The target is the general stress protein from Paracoccus jeotgali.

Target sequence: MTTDRKEEFYDRLKGIQAGMLQVGDRYLPMSPNLVEGDKTIWFITAKETPMAKEASKGTDARLVLSSEDKGLYADVSGHLSVSHDREKLDEVWNVVASSWFEDGKRDDDVLLVSYQPRSAEVWMSEGGTINFLYQMARAQITGKHPDLGSNFTLQF

Starting binder sequence: RRRYEFKFYLRYSPNGKSKYREVEFVVYVDDDDDDSSLSLILAVAEFQKQVRKFFKELKQSEKKQ

The predicted pose of the binder on its target:
Amino acid sequence: MTTDRKEEFYDRLKGIQAGMLQVGDRYLPMSPNLVEGDKTIWFITAKETPMAKEASKGTDARLVLSSEDKGLYADVSGHLSVSHDREKLDEVWNVVASSWFEDGKRDDDVLLVSYQPRSAEVWMSEGGTINFLYQMARAQITGKHPDLGSNFTLQF
Amino acid sequence: RRRYEFKFYLRYSPNGKSKYREVEFVVYVDDDDDDSSLSLILAVAEFQKQVRKFFKELKQSEKKQ
């Protein structure tokens, strides 16, 4: 069961345009990227950003995912660091170019950032899109938590 | 029932150029549960909704100029 849920987590993560990545005492919107055969979550940032500075130190960070469209809500704990693997950068950049840019060019002033998840608290819909607005309204009226789907913990 | 306040910061480039702006968003979540994961997730979901609205309004304002 845990293996199937982990695979489903990654499958749904593929379609998420932005997660909130912890950088120091702030959460920043960052686009997670996955490449086939790789369980690392990759980010691309400019070299002189707060993201680049924190990743260069190597730090534990939370990654928060909240996607009505994918029915995936997660608070991920993991480790953030810079990768100097040029082949991996090219591989990740090809994913970014094919998915996010129609005719964008790579800025040579970018850094590849590695995020290694360790564990996550997850809510995942069992089928179909979660109606987030309805769930928030119902929770406010009833005093109950919104129904975001199955709740479980993942170990990576 | 308690109200939790979350502050999020959005950094964006208005024209896709090198200059950027930083905007603070304040998000409130009403929750009786002390589970920080759920409250944080809900705050992020509300923040993302506010960000979409912000950019929609920004594009509309640019067209009217």
């Amino acid at each position: 069961m845990t293996t199937d849920r982990k695979e489903e987590f990654y499958d749904r993560l593929k379609g998420i345009q932005a997660g909130m990545l912890q950088v120091g005492d702030r959460y920043l919107p960052m686009s997670p990227n996955l490449v086939e055969g790789d369980k690392t979550i990759w980010f691309i940032t400019a070299k002189e950003t707060p993201m680049a500075k924190e990743a260069s130190k190597g730090t534990d960070a939370r990654l928060v995912l909240s996607s009505e469209d994918k029915g995936l809500y997660a608070d991920v704990s993991g480790h953030l660091s810079v990768s100097h693997d040029r082949e991996k950068l090219d591989e990740v950049w090809n994913v970014v170019a094919s998915s996010w840019f129609e005719d964008g060019k790579r800025d040579d002033d970018v850094l590849l950032v590695s995020y290694q998840p360790r564990s996550a608290e997850v809510w995942m819909s069992e089928g179909g899109t979660i109606n987030f607005l309805y769930q928030m309204a119902r929770a406010q009226i009833t005093g109950k938590h919104p129904d975001l789907g199955s709740n479980f913990t993942l170990q990576f | 029932r308690r109200r939790y306040e979350f502050k999020f910061y959005l950094r964006y480039s208005p024209n896709g150029k090198s200059k950027y702006r930083e905007v603070e968003f304040v998000v409130y979540v009403d929750d009786d549960d002390d589970d920080s994961s759920l409250s944080l997730i809900l705050a992020v979901a509300e923040f993302q909704k506010q960000v979409r609205k912000f950019f929609k309004e920004l594009k509309q304002s640019e067209k009217k100029q």

All structures and binding outcomes here are computed predictions, and none has been measured.

The first trial swapped D30N and D35E, and the modelled interaction got weaker. Neither aspartate, in the binder's second strand and the following loop, had held a steady contact. The longer E35 reached the target's H145 with a hydrogen bond, while N30 stayed uninvolved. The contacts did not explain the loss, and the starting design remained the parent sequence.

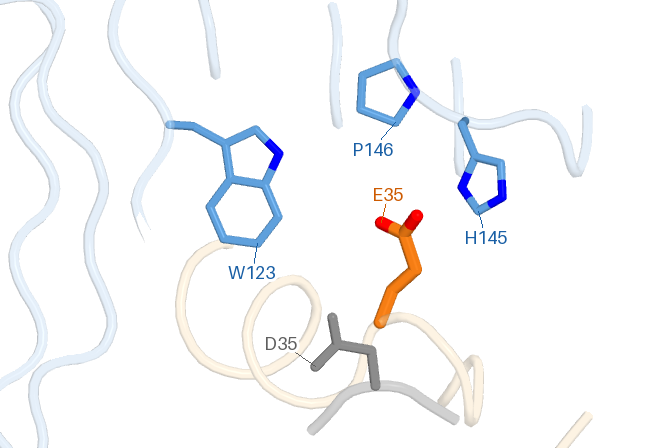
D35E beside the target's W123, H145 and P146, with the old side chain gray, the new one orange and target residues blue. The close-ups each come from a single predicted structure, whose polar contacts are dashed; the text goes by what most predictions agree on, which may be fewer bonds.

Trial 2 combined F8E with F47E and was predicted to weaken binding. F8, on the binder's first strand, had rested against the target's M20 and Y27, and F47, on its helix, against M20. The variant could not be placed reliably, plausibly because two carboxylates were a poor cover for that nonpolar patch.

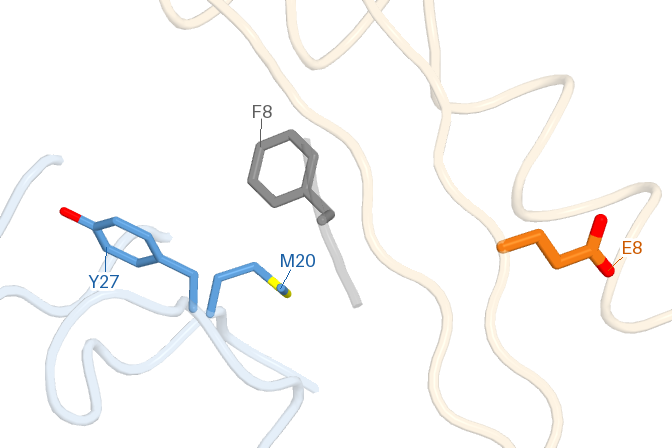
F8E laid onto the parent's pose, near the target's M20 and Y27.

R11L and S37A, in trial 3, ranked worse. The binder's R11 had only grazed the target's T49, but S37, early in the helix, had hydrogen-bonded to the target's D75 and nestled against E121 and W123. Alanine lacks the hydroxyl for that bond, which may be why the binding geometry became uncertain.

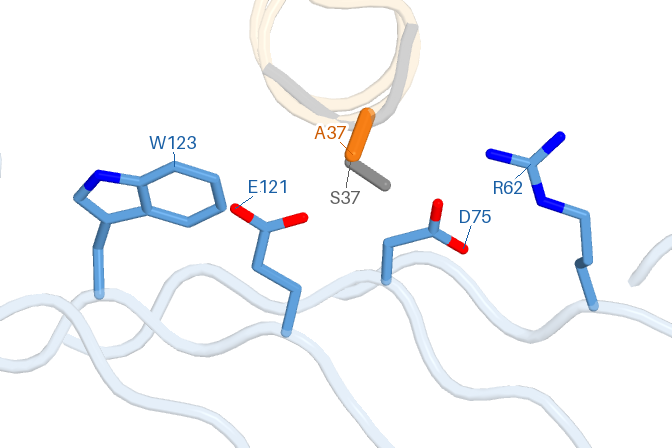
S37A with the target's R62, D75, E121 and W123.

Trial 4 brought D33N and L38F, and a predicted loss. The binder's loop residue D33 had hydrogen-bonded to the target's H145, and helical L38 had lain against W123 and H145. With no dependable model of the complex, either the removed charge or the bulkier ring could have been responsible.

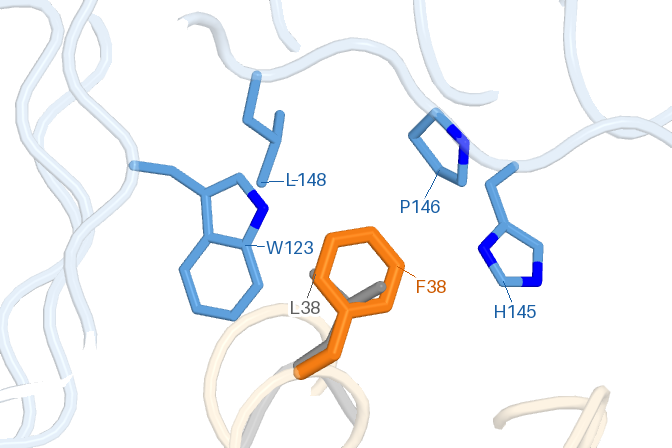
L38F among the target's W123, H145, P146 and L148.

In trial 5, F8Y, L38F and E46F were together expected to reduce affinity. The binder's E46 had no lasting contact, and tyrosine kept the ring that F8 had set against the target's M20 and Y27. Again no clear pose emerged. L38F was common to this loss and the previous one, suggesting a poor fit beside the target's W123, though it was never tested alone.

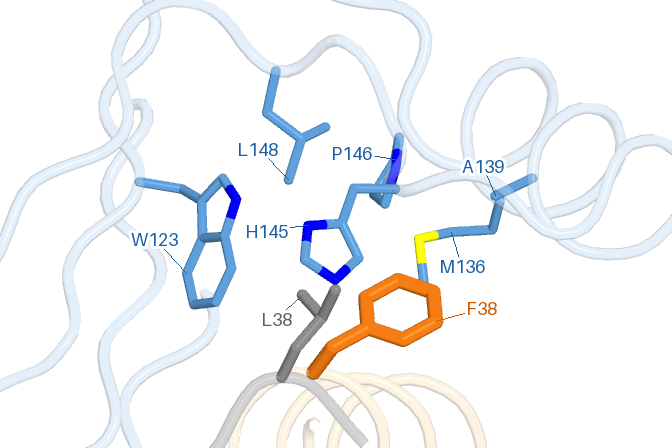
L38F with target residues including W123, M136, H145 and P146.

Trial 6 swapped R1H, S37Q and L42M, and ranked far worse. The binder's R1 had been peripheral, whereas L42 had met the target's F132 and P146. The pose was unresolved, but glutamine may have been too long for the spot that serine occupied beside the target's D75.

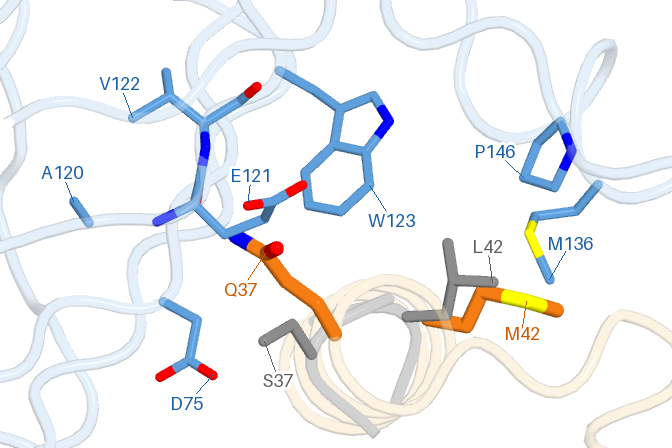
S37Q and L42M laid onto the parent's pose, near the target's D75, E121, W123, M136 and P146.

With S39T and L40R, both in the helix, trial 7 made the modelled interaction much stronger. Position 39 had no steady contact before or after. L40 had leaned on the target's Y27 and V64, while R40 formed a salt bridge with D75 and lay along the target's R62, despite their like charges. The binder's F6, L38 and I41 also picked up the target's Y27, P146 and F132, respectively, as L38 left H145 and L42 left P146. The salt bridge was the likeliest source of the gain, although the swaps were not separated. This variant became the parent sequence.

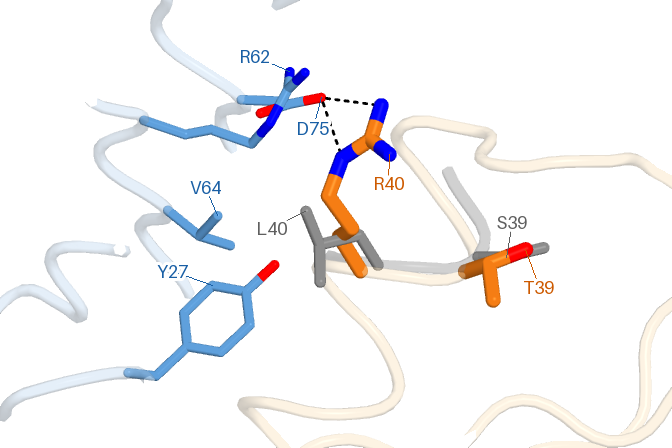
L40R and S39T with the target's Y27, R62, V64 and D75.

Trial 8 introduced D31K, L38K and I41S, for a large predicted loss. The binder's D31 had no steady partner in this parent, but L38 had touched the target's W123 and P146, and I41 had sat among Y73, A74, W123 and F132. A charge and a small polar group probably served this largely aromatic surface badly, and no trustworthy pose remained.

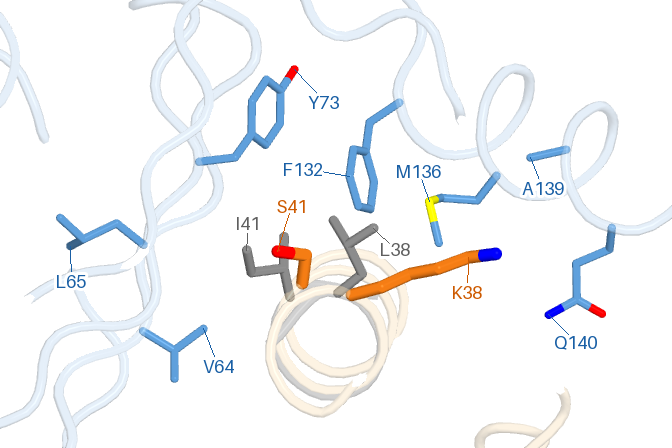
I41S and L38K laid onto the parent's pose, near target residues including V64, Y73, F132 and M136.

R1M, L38R and Q48L made up trial 9 and were expected to reduce affinity sharply. The binder's position 1 had little contact either way. R38 kept the target's W123 and hydrogen-bonded to H145, but leucine at 48 could not reproduce glutamine's hydrogen bond to the backbone of the target's S66. The backbone bond between the binder's K7 and the target's Y27 also went, as did helix contacts with the target's F132 and M136. These losses apparently outweighed the new bond.

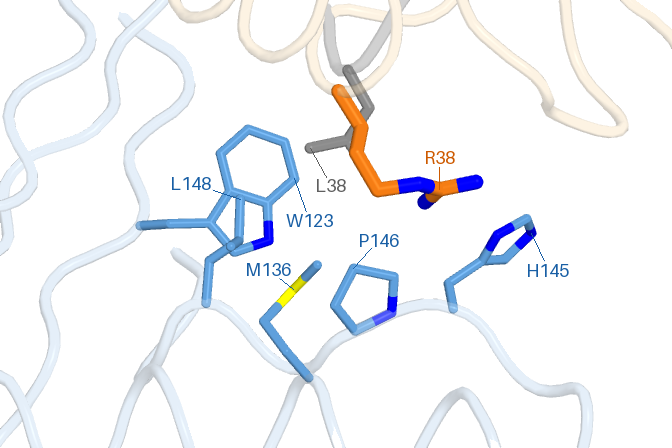
L38R with the target's W123, M136, H145, P146 and L148.

Trial 10 paired L42F with V44A and left predicted binding about the same. F42 kept leucine's contacts with the target's F132 and M136 and added L133. A44 only brushed the target's M20, V64 and S66, where valine had fitted closely, while the binder's Q48 gained contact with M20. Gains and losses may have cancelled, and neither swap was kept.

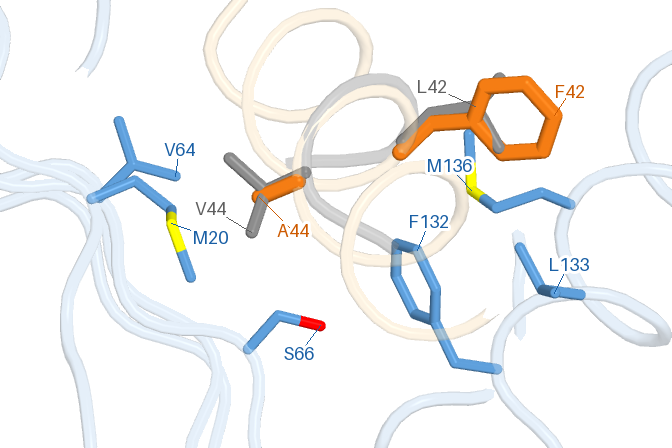
L42F and V44A with the target's M20, V64, S66, F132, L133 and M136.

In trial 11, E24I and I41M made the modelled interaction far weaker. The binder's position 24, on the second strand, stayed out of the interface. M41 kept isoleucine's partners and also reached the target's D75, but the binder shifted. Its F8 moved from the target's M20 and Y27 to P29, and its Y9 lost a backbone bond to Y27. The longer side chain may have displaced the helix, and the strand with it.

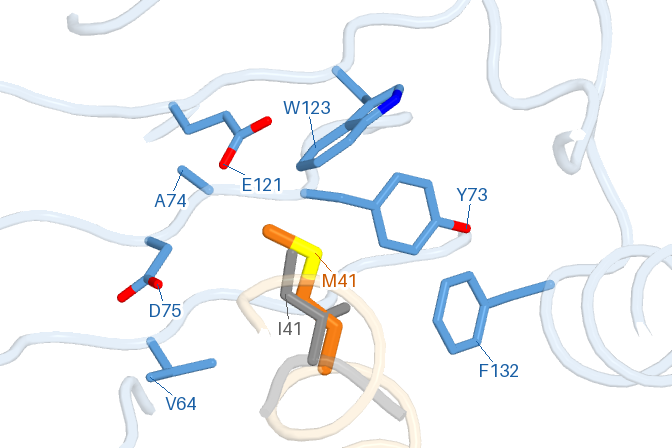
I41M among target residues including Y73, A74, D75, W123 and F132.

Trial 12, with R11E, E24W and S37E, ranked much worse. The binder's R11 had skimmed the target's A46 and T49, and E24 had no steady contact. Glutamate at 37 replaced a hydrogen-bond donor with a negative charge next to the target's acidic D75 and E121. Repulsion was a reasonable suspect, though the model gave no firm pose to inspect.

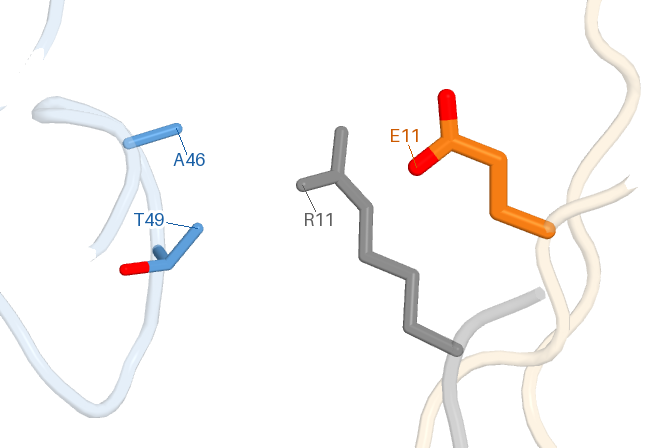
R11E laid onto the parent's pose, near the target's A46 and T49.

L38M and F47M, in trial 13, produced no clear change in predicted affinity. M38 kept the target's W123 and P146 and added H145 and L148, while M47 held M20 and traded P29 for Y27. Elsewhere, some contacts formed and others lapsed. Flexible, nonpolar methionine seemed acceptable at both binder positions, but the parent sequence stayed.

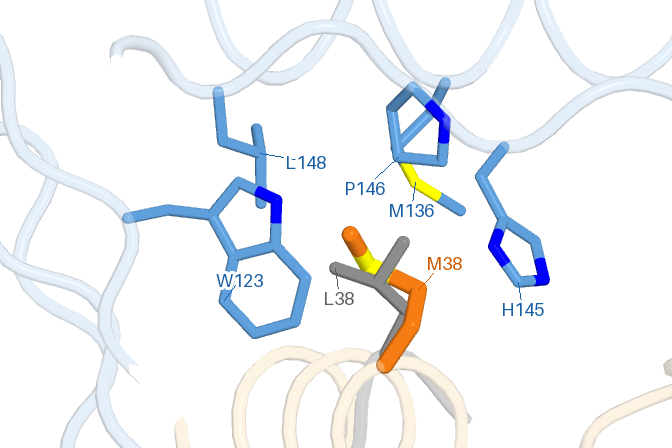
L38M with the target's W123, M136, H145, P146 and L148.

Trial 14 combined F8L, L38V and I41V, and was predicted to weaken binding greatly. All three side chains shrank. L8 left the target's M20 and Y27 for P29, V38 lost P146, and V41 lost F132 while gaining V64 and a backbone hydrogen bond to S66. The binder shifted, and its K7 and Y9 both lost their backbone bonds to the target's Y27. The larger side chains had probably helped hold that strand pairing in place.

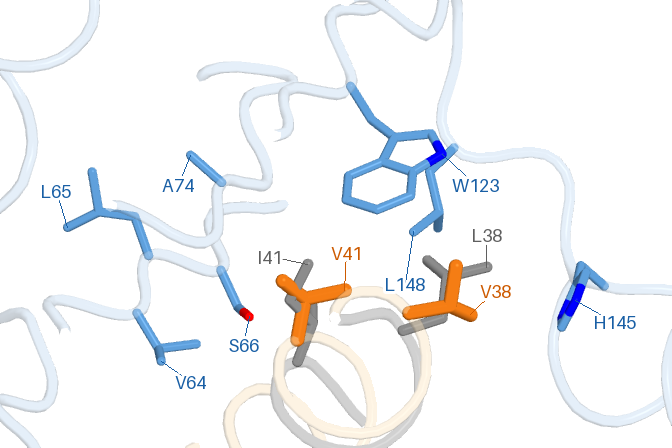
I41V and L38V with target residues including V64, S66, A74, W123 and H145.

F6A, D31T and L42Q came together in trial 15, and the modelled interaction got stronger. A6, on the first strand, still touched the target's Y27, T31 made no steady contact, and Q42 retained leucine's partners, the target's F132 and M136. The binder's Y4 gained a hydrogen bond to Y27, perhaps given room by the smaller residue at 6. No single swap could be credited, and all three passed into the new parent sequence.

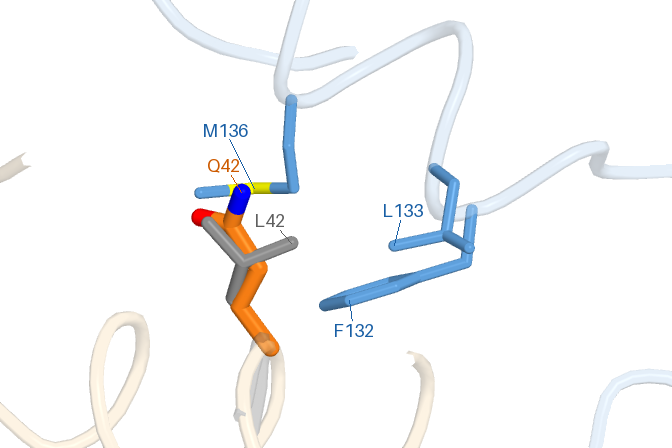
L42Q beside the target's F132, L133 and M136.

Trial 16 swapped D35N and V44A and ranked about level with the parent sequence. The binder's position 35 remained without a steady partner. Alanine again loosened the fit against the target's M20, V64 and S66, and gave up Y27, while the binder's Q48 again met M20, possibly compensating. The swaps were not carried forward.

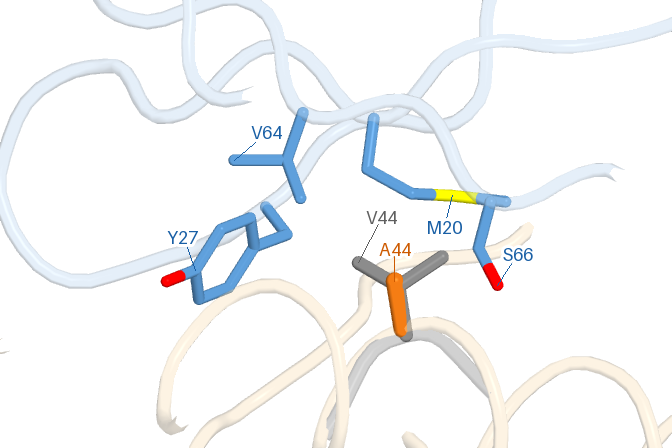
V44A with the target's M20, Y27, V64 and S66.

For trial 17, L10S, R11I and S37I gave a steep predicted loss. On the binder's first strand, L10 had lightly touched the target's P29, and R11 had rested on T49. S37 had hydrogen-bonded to both D75 and E121 of the target, which isoleucine's side chain cannot do. As with every other variant that replaced this serine, the binder's placement became unreliable.

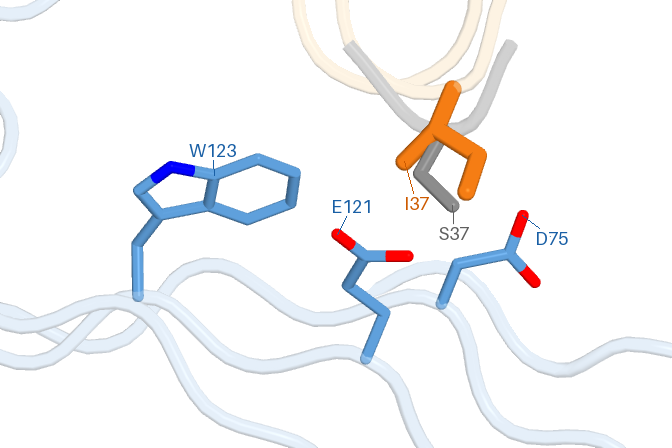
S37I with the target's D75, E121 and W123.

Trial 18, F8Y with Y9I, left the modelled interaction essentially unchanged. Y8 covered the target's M20 and Y27 as phenylalanine had. I9 kept the target's R26, added L28 and preserved the backbone bond to Y27, which needs no particular side chain. The binder's E24 gained a salt bridge to the target's R26, but its K7 came near that same positive charge and its Y4 lost the bond to Y27. The parent sequence was retained.

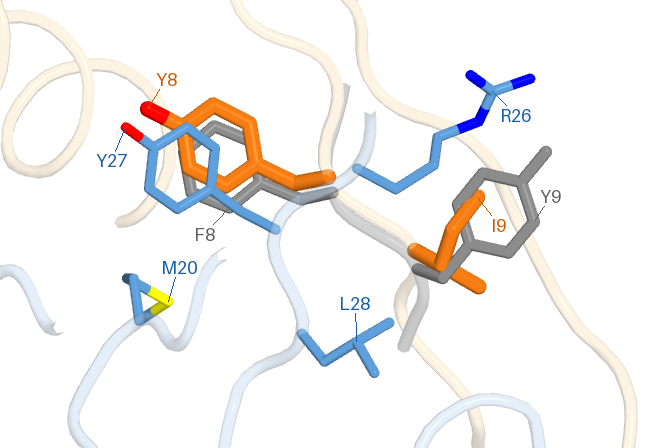
Y9I and F8Y with the target's M20, R26, Y27 and L28.

The best design overall was the one from trial 15, carrying F6A, D31T, S39T, L40R and L42Q. It ranked far better than the start, with a confidently predicted interface.

Final binder sequence: RRRYEAKFYLRYSPNGKSKYREVEFVVYVDTDDDDSSLTRIQAVAEFQKQVRKFFKELKQSEKKQ

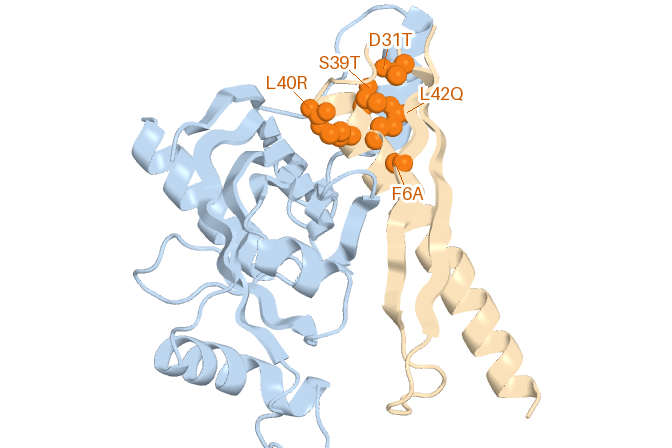
The final complex, with the target pale blue, the binder pale orange and side chains that differ from the start as orange spheres.

For this target, the predictions favored a binder that paired an edge strand with the target's Y27, through the backbone of binder residues 7 and 9, and laid a helix alongside. An aromatic ring at binder position 8 and a sizeable nonpolar residue at 47 covered the target's M20. The helix did best with serine at 37 and arginine at 40 facing the target's acidic D75, leucine or methionine at 38 against W123, isoleucine at 41 among Y73, W123 and F132, and glutamine at 48 bonding to the backbone of S66. Binder positions 9, 42 and 44 appeared more forgiving.

Because swaps always came in groups, the cautions remain inferences. The predictions disfavored replacing the binder's S37, changing the size of I41, putting a ring or a charge at 38, and placing acids over the target's M20. An added contact was of little help when the strand pairing was lost with it.